# Side-chain swaps in an antibody Fv against a metallopeptidase family protein

The target is a metallopeptidase family protein from the Terrabacteria group.

Target sequence: MFSPSQITLDDFQELVEEALLTLPDEISSVMDNVAVTVAEHPSAAQRRAVRLKPGQALYGLYQGVPLTRRATNYGMVPPDRITIFMYPMVYNHHTPEAIRRQVRRTVLHEIGHHFGMDEDHLRRLGY

Starting Fv, with heavy (H:) and light (L:) chains each numbered sequentially: VH: EVQLVESGGGLVQPGGSLRLSCAASGYTFSSYAMNWVRQAPGKGLEWVGMITPLVNRTRYNQKFKDRFTISVDKSKNTLYLQMNSLRAEDTAVYYCARGKVDDDDIVSDYWGQGTLVTVSS VL: DIQMTQSPSSLSASVGDRVTITCRASKTINNYLAWYQQKPGKAPKLLIYSASSLYSGVPSRFSGSGSGTDFTLTISSLQPEDFATYYCQQSDSRPFTFGQGTKVEIK

In silico complex, binder last:
Amino acid sequence: MFSPSQITLDDFQELVEEALLTLPDEISSVMDNVAVTVAEHPSAAQRRAVRLKPGQALYGLYQGVPLTRRATNYGMVPPDRITIFMYPMVYNHHTPEAIRRQVRRTVLHEIGHHFGMDEDHLRRLGY
Amino acid sequence: EVQLVESGGGLVQPGGSLRLSCAASGYTFSSYAMNWVRQAPGKGLEWVGMITPLVNRTRYNQKFKDRFTISVDKSKNTLYLQMNSLRAEDTAVYYCARGKVDDDDIVSDYWGQGTLVTVSS
Amino acid sequence: DIQMTQSPSSLSASVGDRVTITCRASKTINNYLAWYQQKPGKAPKLLIYSASSLYSGVPSRFSGSGSGTDFTLTISSLQPEDFATYYCQQSDSRPFTFGQGTKVEIK
Repeated sequence: MFSPSQITLDDFQELVEEALLTLPDEISSVMDNVAVTVAEHPSAAQRRAVRLKPGQALYGLYQGVPLTRRATNYGMVPPDRITIFMYPMVYNHHTPEAIRRQVRRTVLHEIGHHFGMDEDHLRRLGY
Repeated sequence: EVQLVESGGGLVQPGGSLRLSCAASGYTFSSYAMNWVRQAPGKGLEWVGMITPLVNRTRYNQKFKDRFTISVDKSKNTLYLQMNSLRAEDTAVYYCARGKVDDDDIVSDYWGQGTLVTVSS
Repeated sequence: DIQMTQSPSSLSASVGDRVTITCRASKTINNYLAWYQQKPGKAPKLLIYSASSLYSGVPSRFSGSGSGTDFTLTISSLQPEDFATYYCQQSDSRPFTFGQGTKVEIK
């Protein structure tokens, strides 16, 4: 058990990496071209991009053009990325196991929506 | 059938450089970590470092950090170990090993056959 | 670094014997301990992970026990194919150190 003040960003990065290594092979394969980063909090721009309401936690954010809508000039856009937010996550989840589970859920949800996977597809992947 | 095949070993003079390769097949490369482990002739195993290809992050045994660099080419499912400023004590068989996470723990569940590096004057 | 000390360094035993190999960590590693088998000229193979969990395909005569600092690998009935060197490895903290090895010879 730990509180948000007891975890460093480096500690959180390790938990994220452990969670990513438990993802279904189908998801891991599509993430080959996706950068994964961590941050302490969503930026103001990121909060506006998802229209985050007061009191609403944002655990992660995928930034990029969905593959289902990409034009032929894909290589001329910024690399896609997922950012996982530490403080929203550790404020609401207080064990390493709970954090890893929430990271896994967050990544599956963000990746699933980006690649056009519906909720039935995600459930078949074990989510 | 998971396969890991190391290559690039050979004879090199002290102070020299060498790059080892580990070609992986039979599994989803990005779902696992990858380790380098070495074994000097007649000696035990020594962990060199690891990489998590999905996030391209490396971790090193600190004794090698300034001389050895681990990298991957995800398009080729290949792990690399760049070794610089080699010394006689770096003479060893170098293994790559697949790292599987199982509840907080990471274990090397598949190993390559190894490639021999000999550093000799 | 966490030092891993195996005992004994070598042993000889007959087919059918119960063999016990110990591994001691210089500080607690909870249950983050794996055992590997290595035959001459071959790569190591995973036997036991998380101190006591048997890896898939490993014969049930192999078992692991312990937690904290003291761990044991047991072969309940030694077979001719168990001639090998056995290594423990901790995965609690980097660098993930190995014990020095225990050579098991069949007599």

Every structure and outcome here reflects a computed picture of the interface, and none has been measured in a laboratory.

## H:T52I

The first swap replaces H:Thr52, a CDR-H2 residue resting against the target's Leu21, with isoleucine. Predicted affinity decreases, so the starting Fv remains the working design. The variant cannot be placed reliably on the target, which leaves its contacts unknown. Isoleucine may be too bulky here, or the threonine hydroxyl may be useful even beside a leucine.

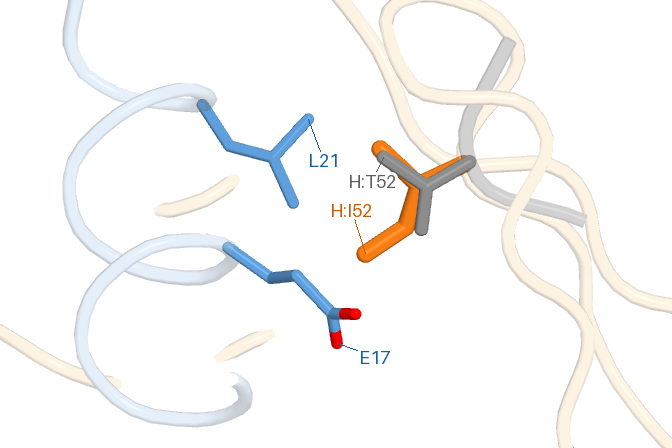
H:T52I with target Glu17 and Leu21, showing the old side chain in gray, the new one in orange and target residues in blue. In every panel, a dashed line is a polar contact in that particular model; the text counts only contacts that most of the models share.

## H:S31D

In CDR-H1, H:Ser31 hydrogen-bonds to target Asp25 and Ser28. Changing it to aspartate is predicted to destabilize the complex severely, and serine stays. No dependable binding geometry emerges. Aspartate probably fails because it exchanges a hydrogen-bond donor for a negative charge beside the already negative Asp25.

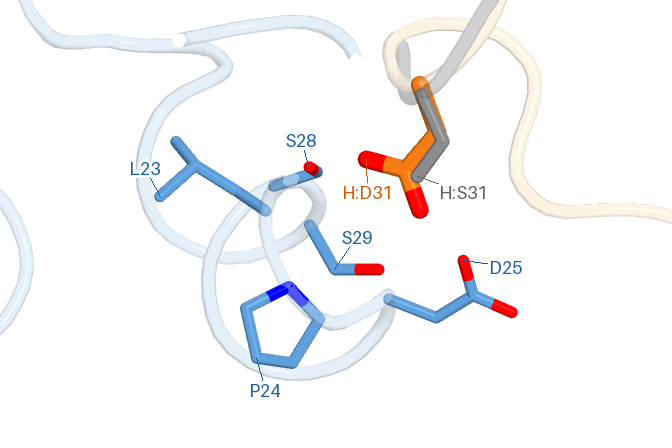
H:S31D laid onto the earlier design's pose, with target Leu23, Pro24, Asp25, Ser28 and Ser29.

## L:R94A

L:Arg94 in CDR-L3 forms a salt bridge with target Glu14, and this variant trims it to alanine. It underperforms the working design in silico by a wide margin and is dropped. Its position on the target is uncertain, but a methyl group cannot pair with a carboxylate, so the missing salt bridge is the likely cause.

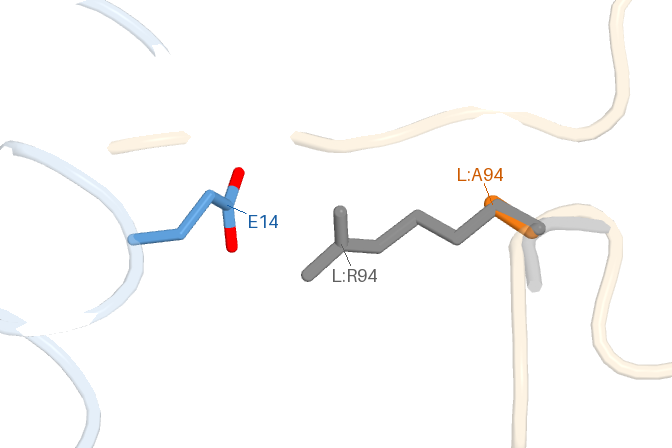
L:R94A superimposed on the earlier design's pose, with target Glu14.

## H:S30Y

Tyrosine takes the place of H:Ser30, a CDR-H1 residue that lies against target Ser28 and hydrogen-bonds to Asp32. The result is a decrease in predicted affinity, and serine is retained. The modelled complex is too uncertain to inspect for contacts. Both residues carry a hydroxyl, but tyrosine holds it at the far end of a large ring, presumably beyond where Asp32 can use it.

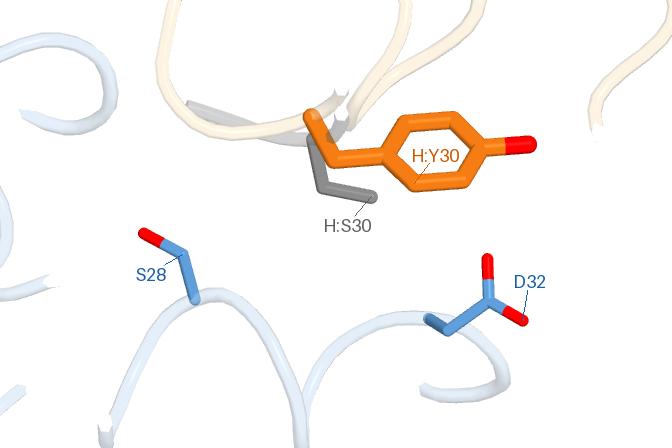
H:S30Y with target Ser28 and Asp32.

## H:L54F

H:Leu54 of CDR-H2 nestles against target Leu20 and Met31. With phenylalanine in its place, predicted affinity decreases sharply, so the working design keeps leucine. The variant finds no well-defined placement. Since both side chains are hydrophobic, shape is the likelier problem: a flat, rigid ring may not fit where a branched chain does.

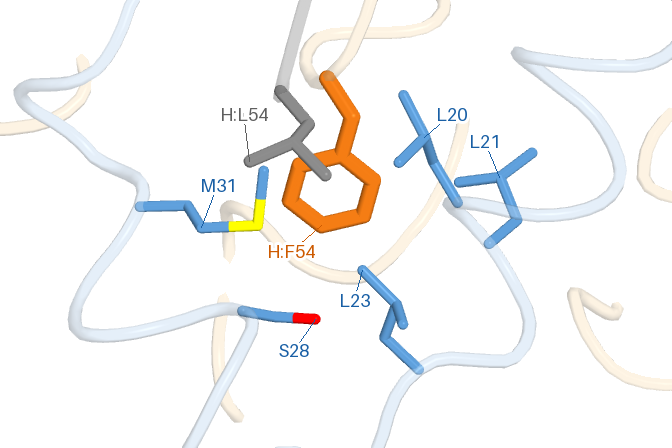
H:L54F laid onto the earlier design's pose, with target Leu20, Leu21, Leu23, Ser28 and Met31.

## H:Y32L

This swap puts leucine at H:Tyr32, a CDR-H1 residue that only grazes target Leu21. The variant greatly underperforms in silico and is set aside. It yields no trustworthy model of the complex, and the faint original contact does not explain so large a loss. The tyrosine ring may help to support the antibody's own loops.

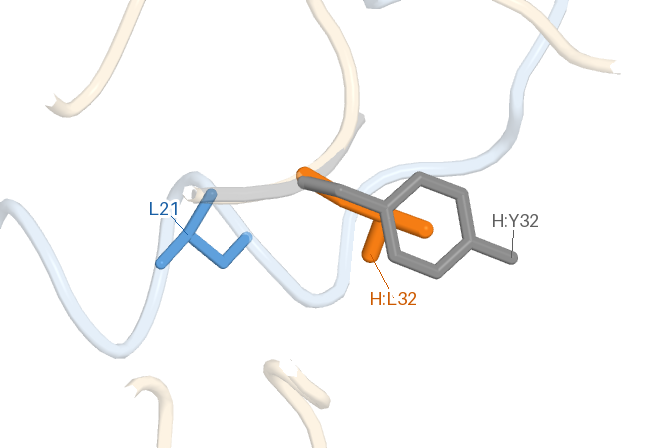
H:Y32L overlaid on the earlier design's pose, with target Leu21.

## H:V55I

H:Val55 in CDR-H2 touches target Glu17 and Val36, and isoleucine extends it by one carbon. This swap is predicted to stabilize the complex and enters the working design. H:Ile55 still meets Val36 but now lies against target Leu20 in place of Glu17. The added reach probably lets a nonpolar side chain cover more nonpolar surface.

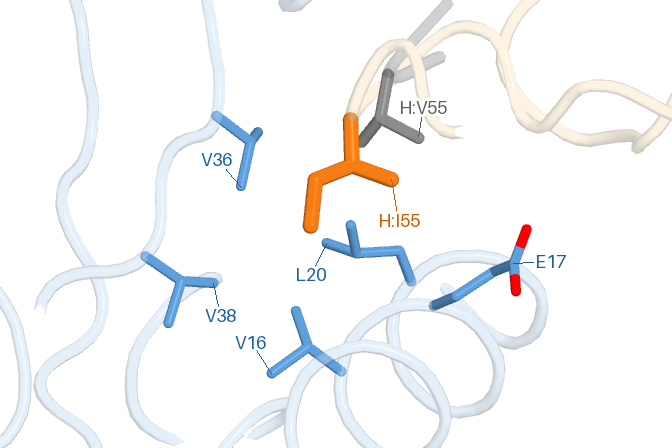
H:V55I with target Val16, Glu17, Leu20, Val36 and Val38.

## H:L54F alongside H:Ile55

With isoleucine next door, H:Leu54 still contacts target Leu20 and Met31, and it is again changed to phenylalanine. The variant underperforms the new working design heavily in silico, so leucine stays. Once more the binding arrangement is unresolved. The neighboring swap has apparently done nothing to accommodate a ring.

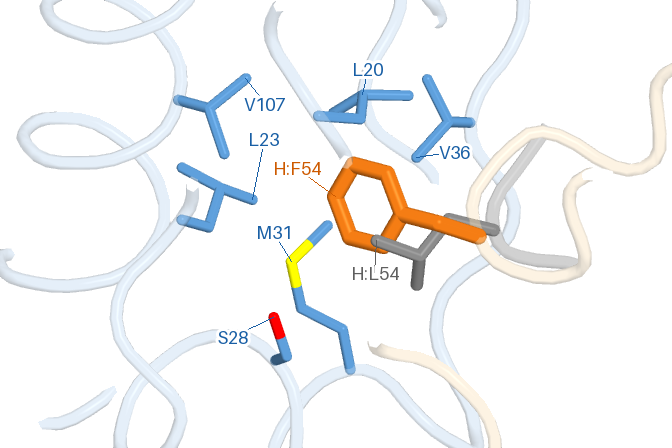
H:L54F laid onto the earlier design's pose, with target Leu20, Leu23, Ser28, Met31, Val36 and Val107.

## H:V101T

In CDR-H3, H:Val101 leans on target Leu21. Threonine here brings a steep decrease in predicted affinity and is not kept. No reliable contacts can be read from the variant. Threonine is close to valine in shape but trades a methyl for a hydroxyl, which suggests that polarity is costly at this spot.

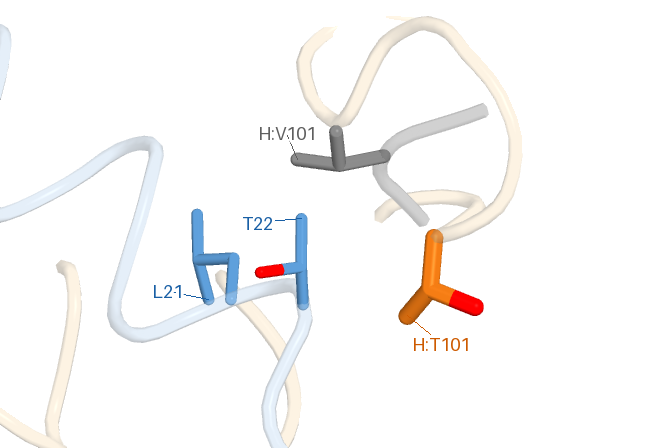
H:V101T superimposed on the earlier design's pose, with target Leu21 and Thr22.

## H:T28V

The reverse exchange, threonine to valine, is made at H:Thr28 in CDR-H1, which rests on target Asp25, Ser28 and Ser29. Predicted affinity increases, and H:T28V joins H:V55I in the working design. Valine touches the same residues, so the contacts alone do not explain the gain. Perhaps the threonine hydroxyl gives up water on binding without receiving a hydrogen bond from the target, a cost that valine avoids.

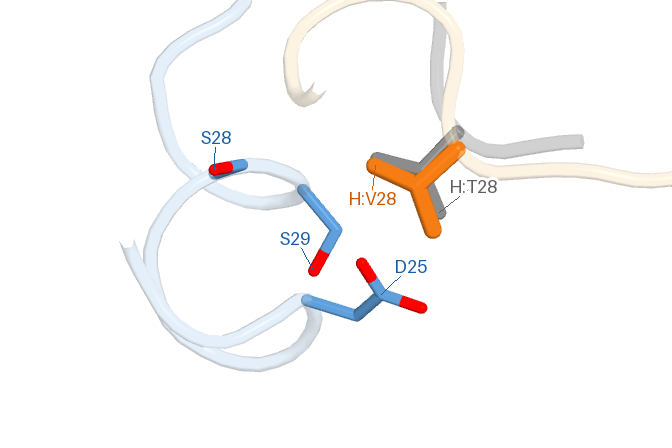
H:T28V with target Asp25, Ser28 and Ser29.

## L:R94L

L:Arg94, the salt-bridge partner of target Glu14, now becomes leucine. The swap is predicted to destabilize the complex strongly, and arginine remains. L:Leu94 makes no lasting contact with the target. A backbone-to-backbone hydrogen bond appears between H:Leu54 and target Val36 but evidently does not compensate. Taken with the alanine variant, this points to a need for arginine's charge and reach, which nonpolar bulk cannot supply.

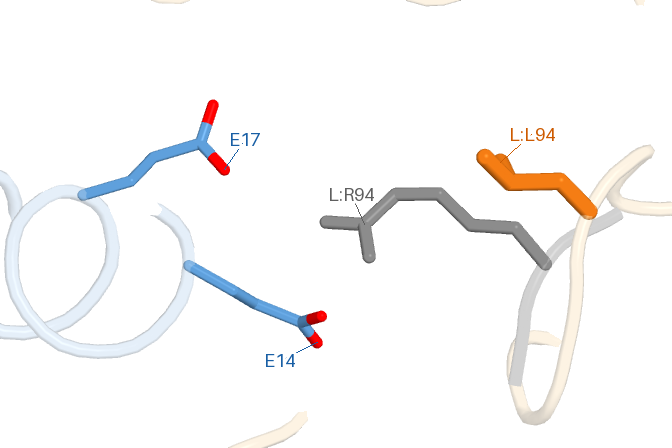
L:R94L with target Glu14 and Glu17.

## H:S31D alongside H:Val28 and H:Ile55

Aspartate is tried at H:Ser31 in the updated working design, where the serine still hydrogen-bonds to target Asp25 and Ser28. A large decrease in predicted affinity follows, and the swap is discarded. The Fv again has no clear placement, consistent with repulsion from Asp25 in either background.

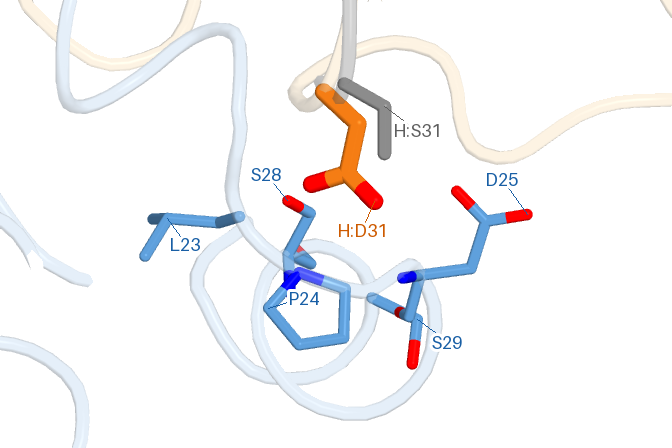
H:S31D overlaid on the earlier design's pose, with target Leu23, Pro24, Asp25, Ser28 and Ser29.

## H:S31A

Alanine removes the hydroxyl of H:Ser31, partner to target Asp25 and Ser28, without adding a charge. This variant underperforms in silico and is not carried forward. H:Ala31 merely brushes target Leu21, Asp25 and Ser28. H:Ser30 loses its contact with Ser28, and framework residue H:Lys74 loses a hydrogen bond to the backbone of target Met31.

Elsewhere, H:Arg57 gains a salt bridge to target Glu14 and L:Arg94 gains one to Glu17, while H:Asp104 comes near the like-charged target Glu97. The swaps at position 31 together suggest that losing the hydroxyl is costly and that adding negative charge is costlier still.

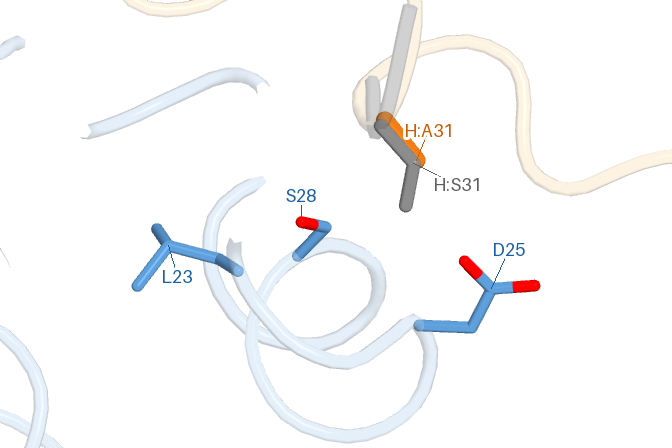
H:S31A with target Leu23, Asp25 and Ser28.

## H:R57S

H:Arg57 in CDR-H2 forms salt bridges with target Asp10 and Glu17 and lies along Gln13. The variant with serine here outperforms the working design in silico and replaces it. H:Ser57 hydrogen-bonds to Gln13 and Glu17 and sits snugly against the latter.

Around it, H:Ile55 gains contact with target Gln13, and new salt bridges link H:Arg59 to Asp10 and L:Arg94 to Glu17. Hydrogen bonds from H:Thr52 to target Glu17 and from H:Lys74 to the Met31 backbone are lost. This arginine is probably dispensable because other arginines take over its acidic partners while the small serine bonds at close range.

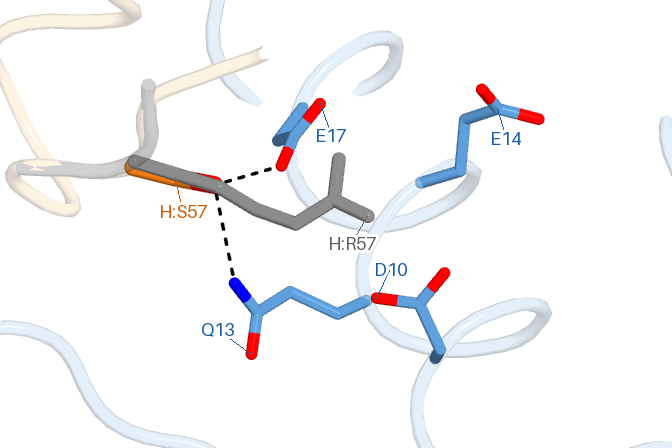
H:R57S with target Asp10, Gln13, Glu14 and Glu17.

## H:D103N

H:Asp103 in CDR-H3 has no persistent contact with the target, and asparagine removes its charge. Predicted affinity is essentially unchanged, so the working design keeps aspartate. H:Asn103 does not engage the target either. The position is probably too far from the acidic surface for its charge to matter much.

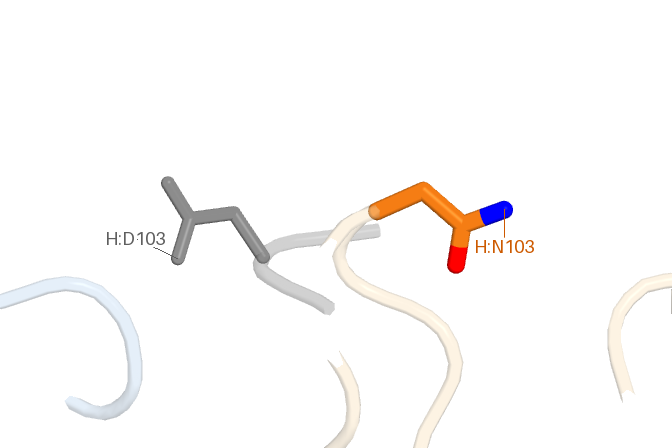
H:D103N with the old binder laid onto the new pose and no target residue near enough to draw.

## H:S57Q

Glutamine offers a longer polar side chain at H:Ser57, which hydrogen-bonds to target Gln13 and Glu17. It is predicted to destabilize the complex greatly, and serine stays. The variant's binding geometry is undetermined. Arginine and glutamine can both donate hydrogen bonds, yet both trail serine, suggesting that this position favors a short side chain.

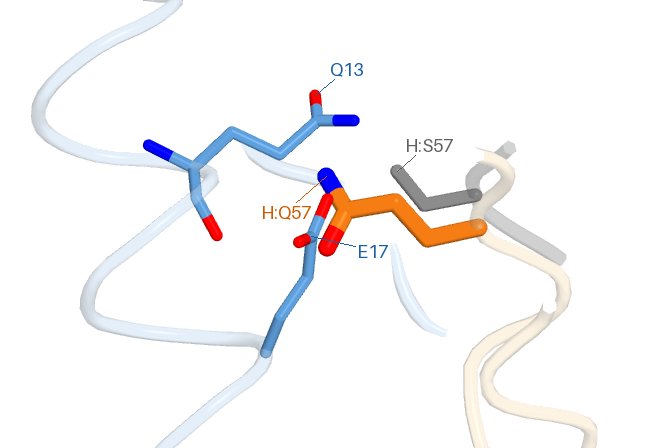
H:S57Q laid onto the earlier design's pose, with target Gln13 and Glu17.

## The design with H:T28V, H:V55I and H:R57S

The best design overall carries H:T28V, H:V55I and H:R57S. It far outperforms the starting Fv in silico, and its interface is predicted with confidence.

Final sequence: VH: EVQLVESGGGLVQPGGSLRLSCAASGYVFSSYAMNWVRQAPGKGLEWVGMITPLINSTRYNQKFKDRFTISVDKSKNTLYLQMNSLRAEDTAVYYCARGKVDDDDIVSDYWGQGTLVTVSS VL: DIQMTQSPSSLSASVGDRVTITCRASKTINNYLAWYQQKPGKAPKLLIYSASSLYSGVPSRFSGSGSGTDFTLTISSLQPEDFATYYCQQSDSRPFTFGQGTKVEIK

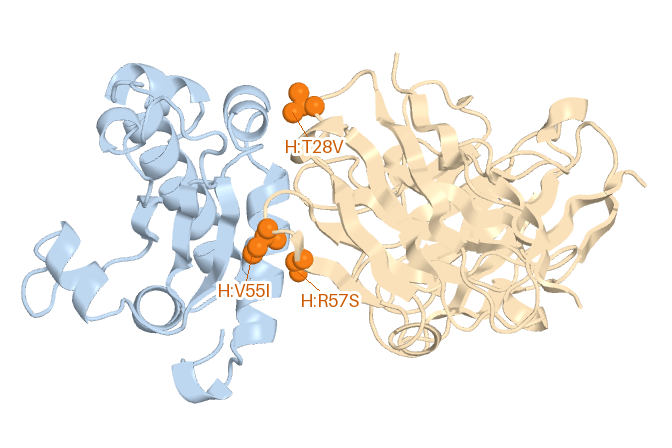
The whole final complex, with the target pale blue, the binder pale orange and the side chains changed by H:T28V, H:V55I and H:R57S as orange spheres.

## What this target wants from a binder

The predictions favor aliphatic side chains over the target's hydrophobic patch of Leu20, Leu21, Met31 and Val36. H:Leu54 and H:Ile55 share Leu20 and extend to Met31 and Val36, respectively. H:Ala33 and H:Ile106 cover Leu21 in the final model, and valine is preferred to threonine at H:101, which contacts it in earlier designs.

Along the target's acidic helix, the predictions favor a mix of long positive and short polar side chains. H:Arg59 pairs with Asp10 and Glu17, L:Arg94 pairs with Glu14, Glu17 and Glu18, and H:Ser57 hydrogen-bonds to Gln13 and Glu17.

From target Asp25 to Asp32, small neutral CDR residues fare best. H:Ser30 and H:Ser31 supply hydrogen bonds and H:Val28 supplies packing, while H:Lys74 reaches from the framework to the Asp32 backbone.

The predictions disfavor negative charge or loss of the hydroxyl at H:31, aromatic rings at H:30 and H:54, long side chains at H:57 and nonpolar replacements for L:Arg94. They also favor keeping H:Thr52 over isoleucine and H:Tyr32 over leucine, so nearness to the target's Leu21 is not reason enough to make a residue aliphatic.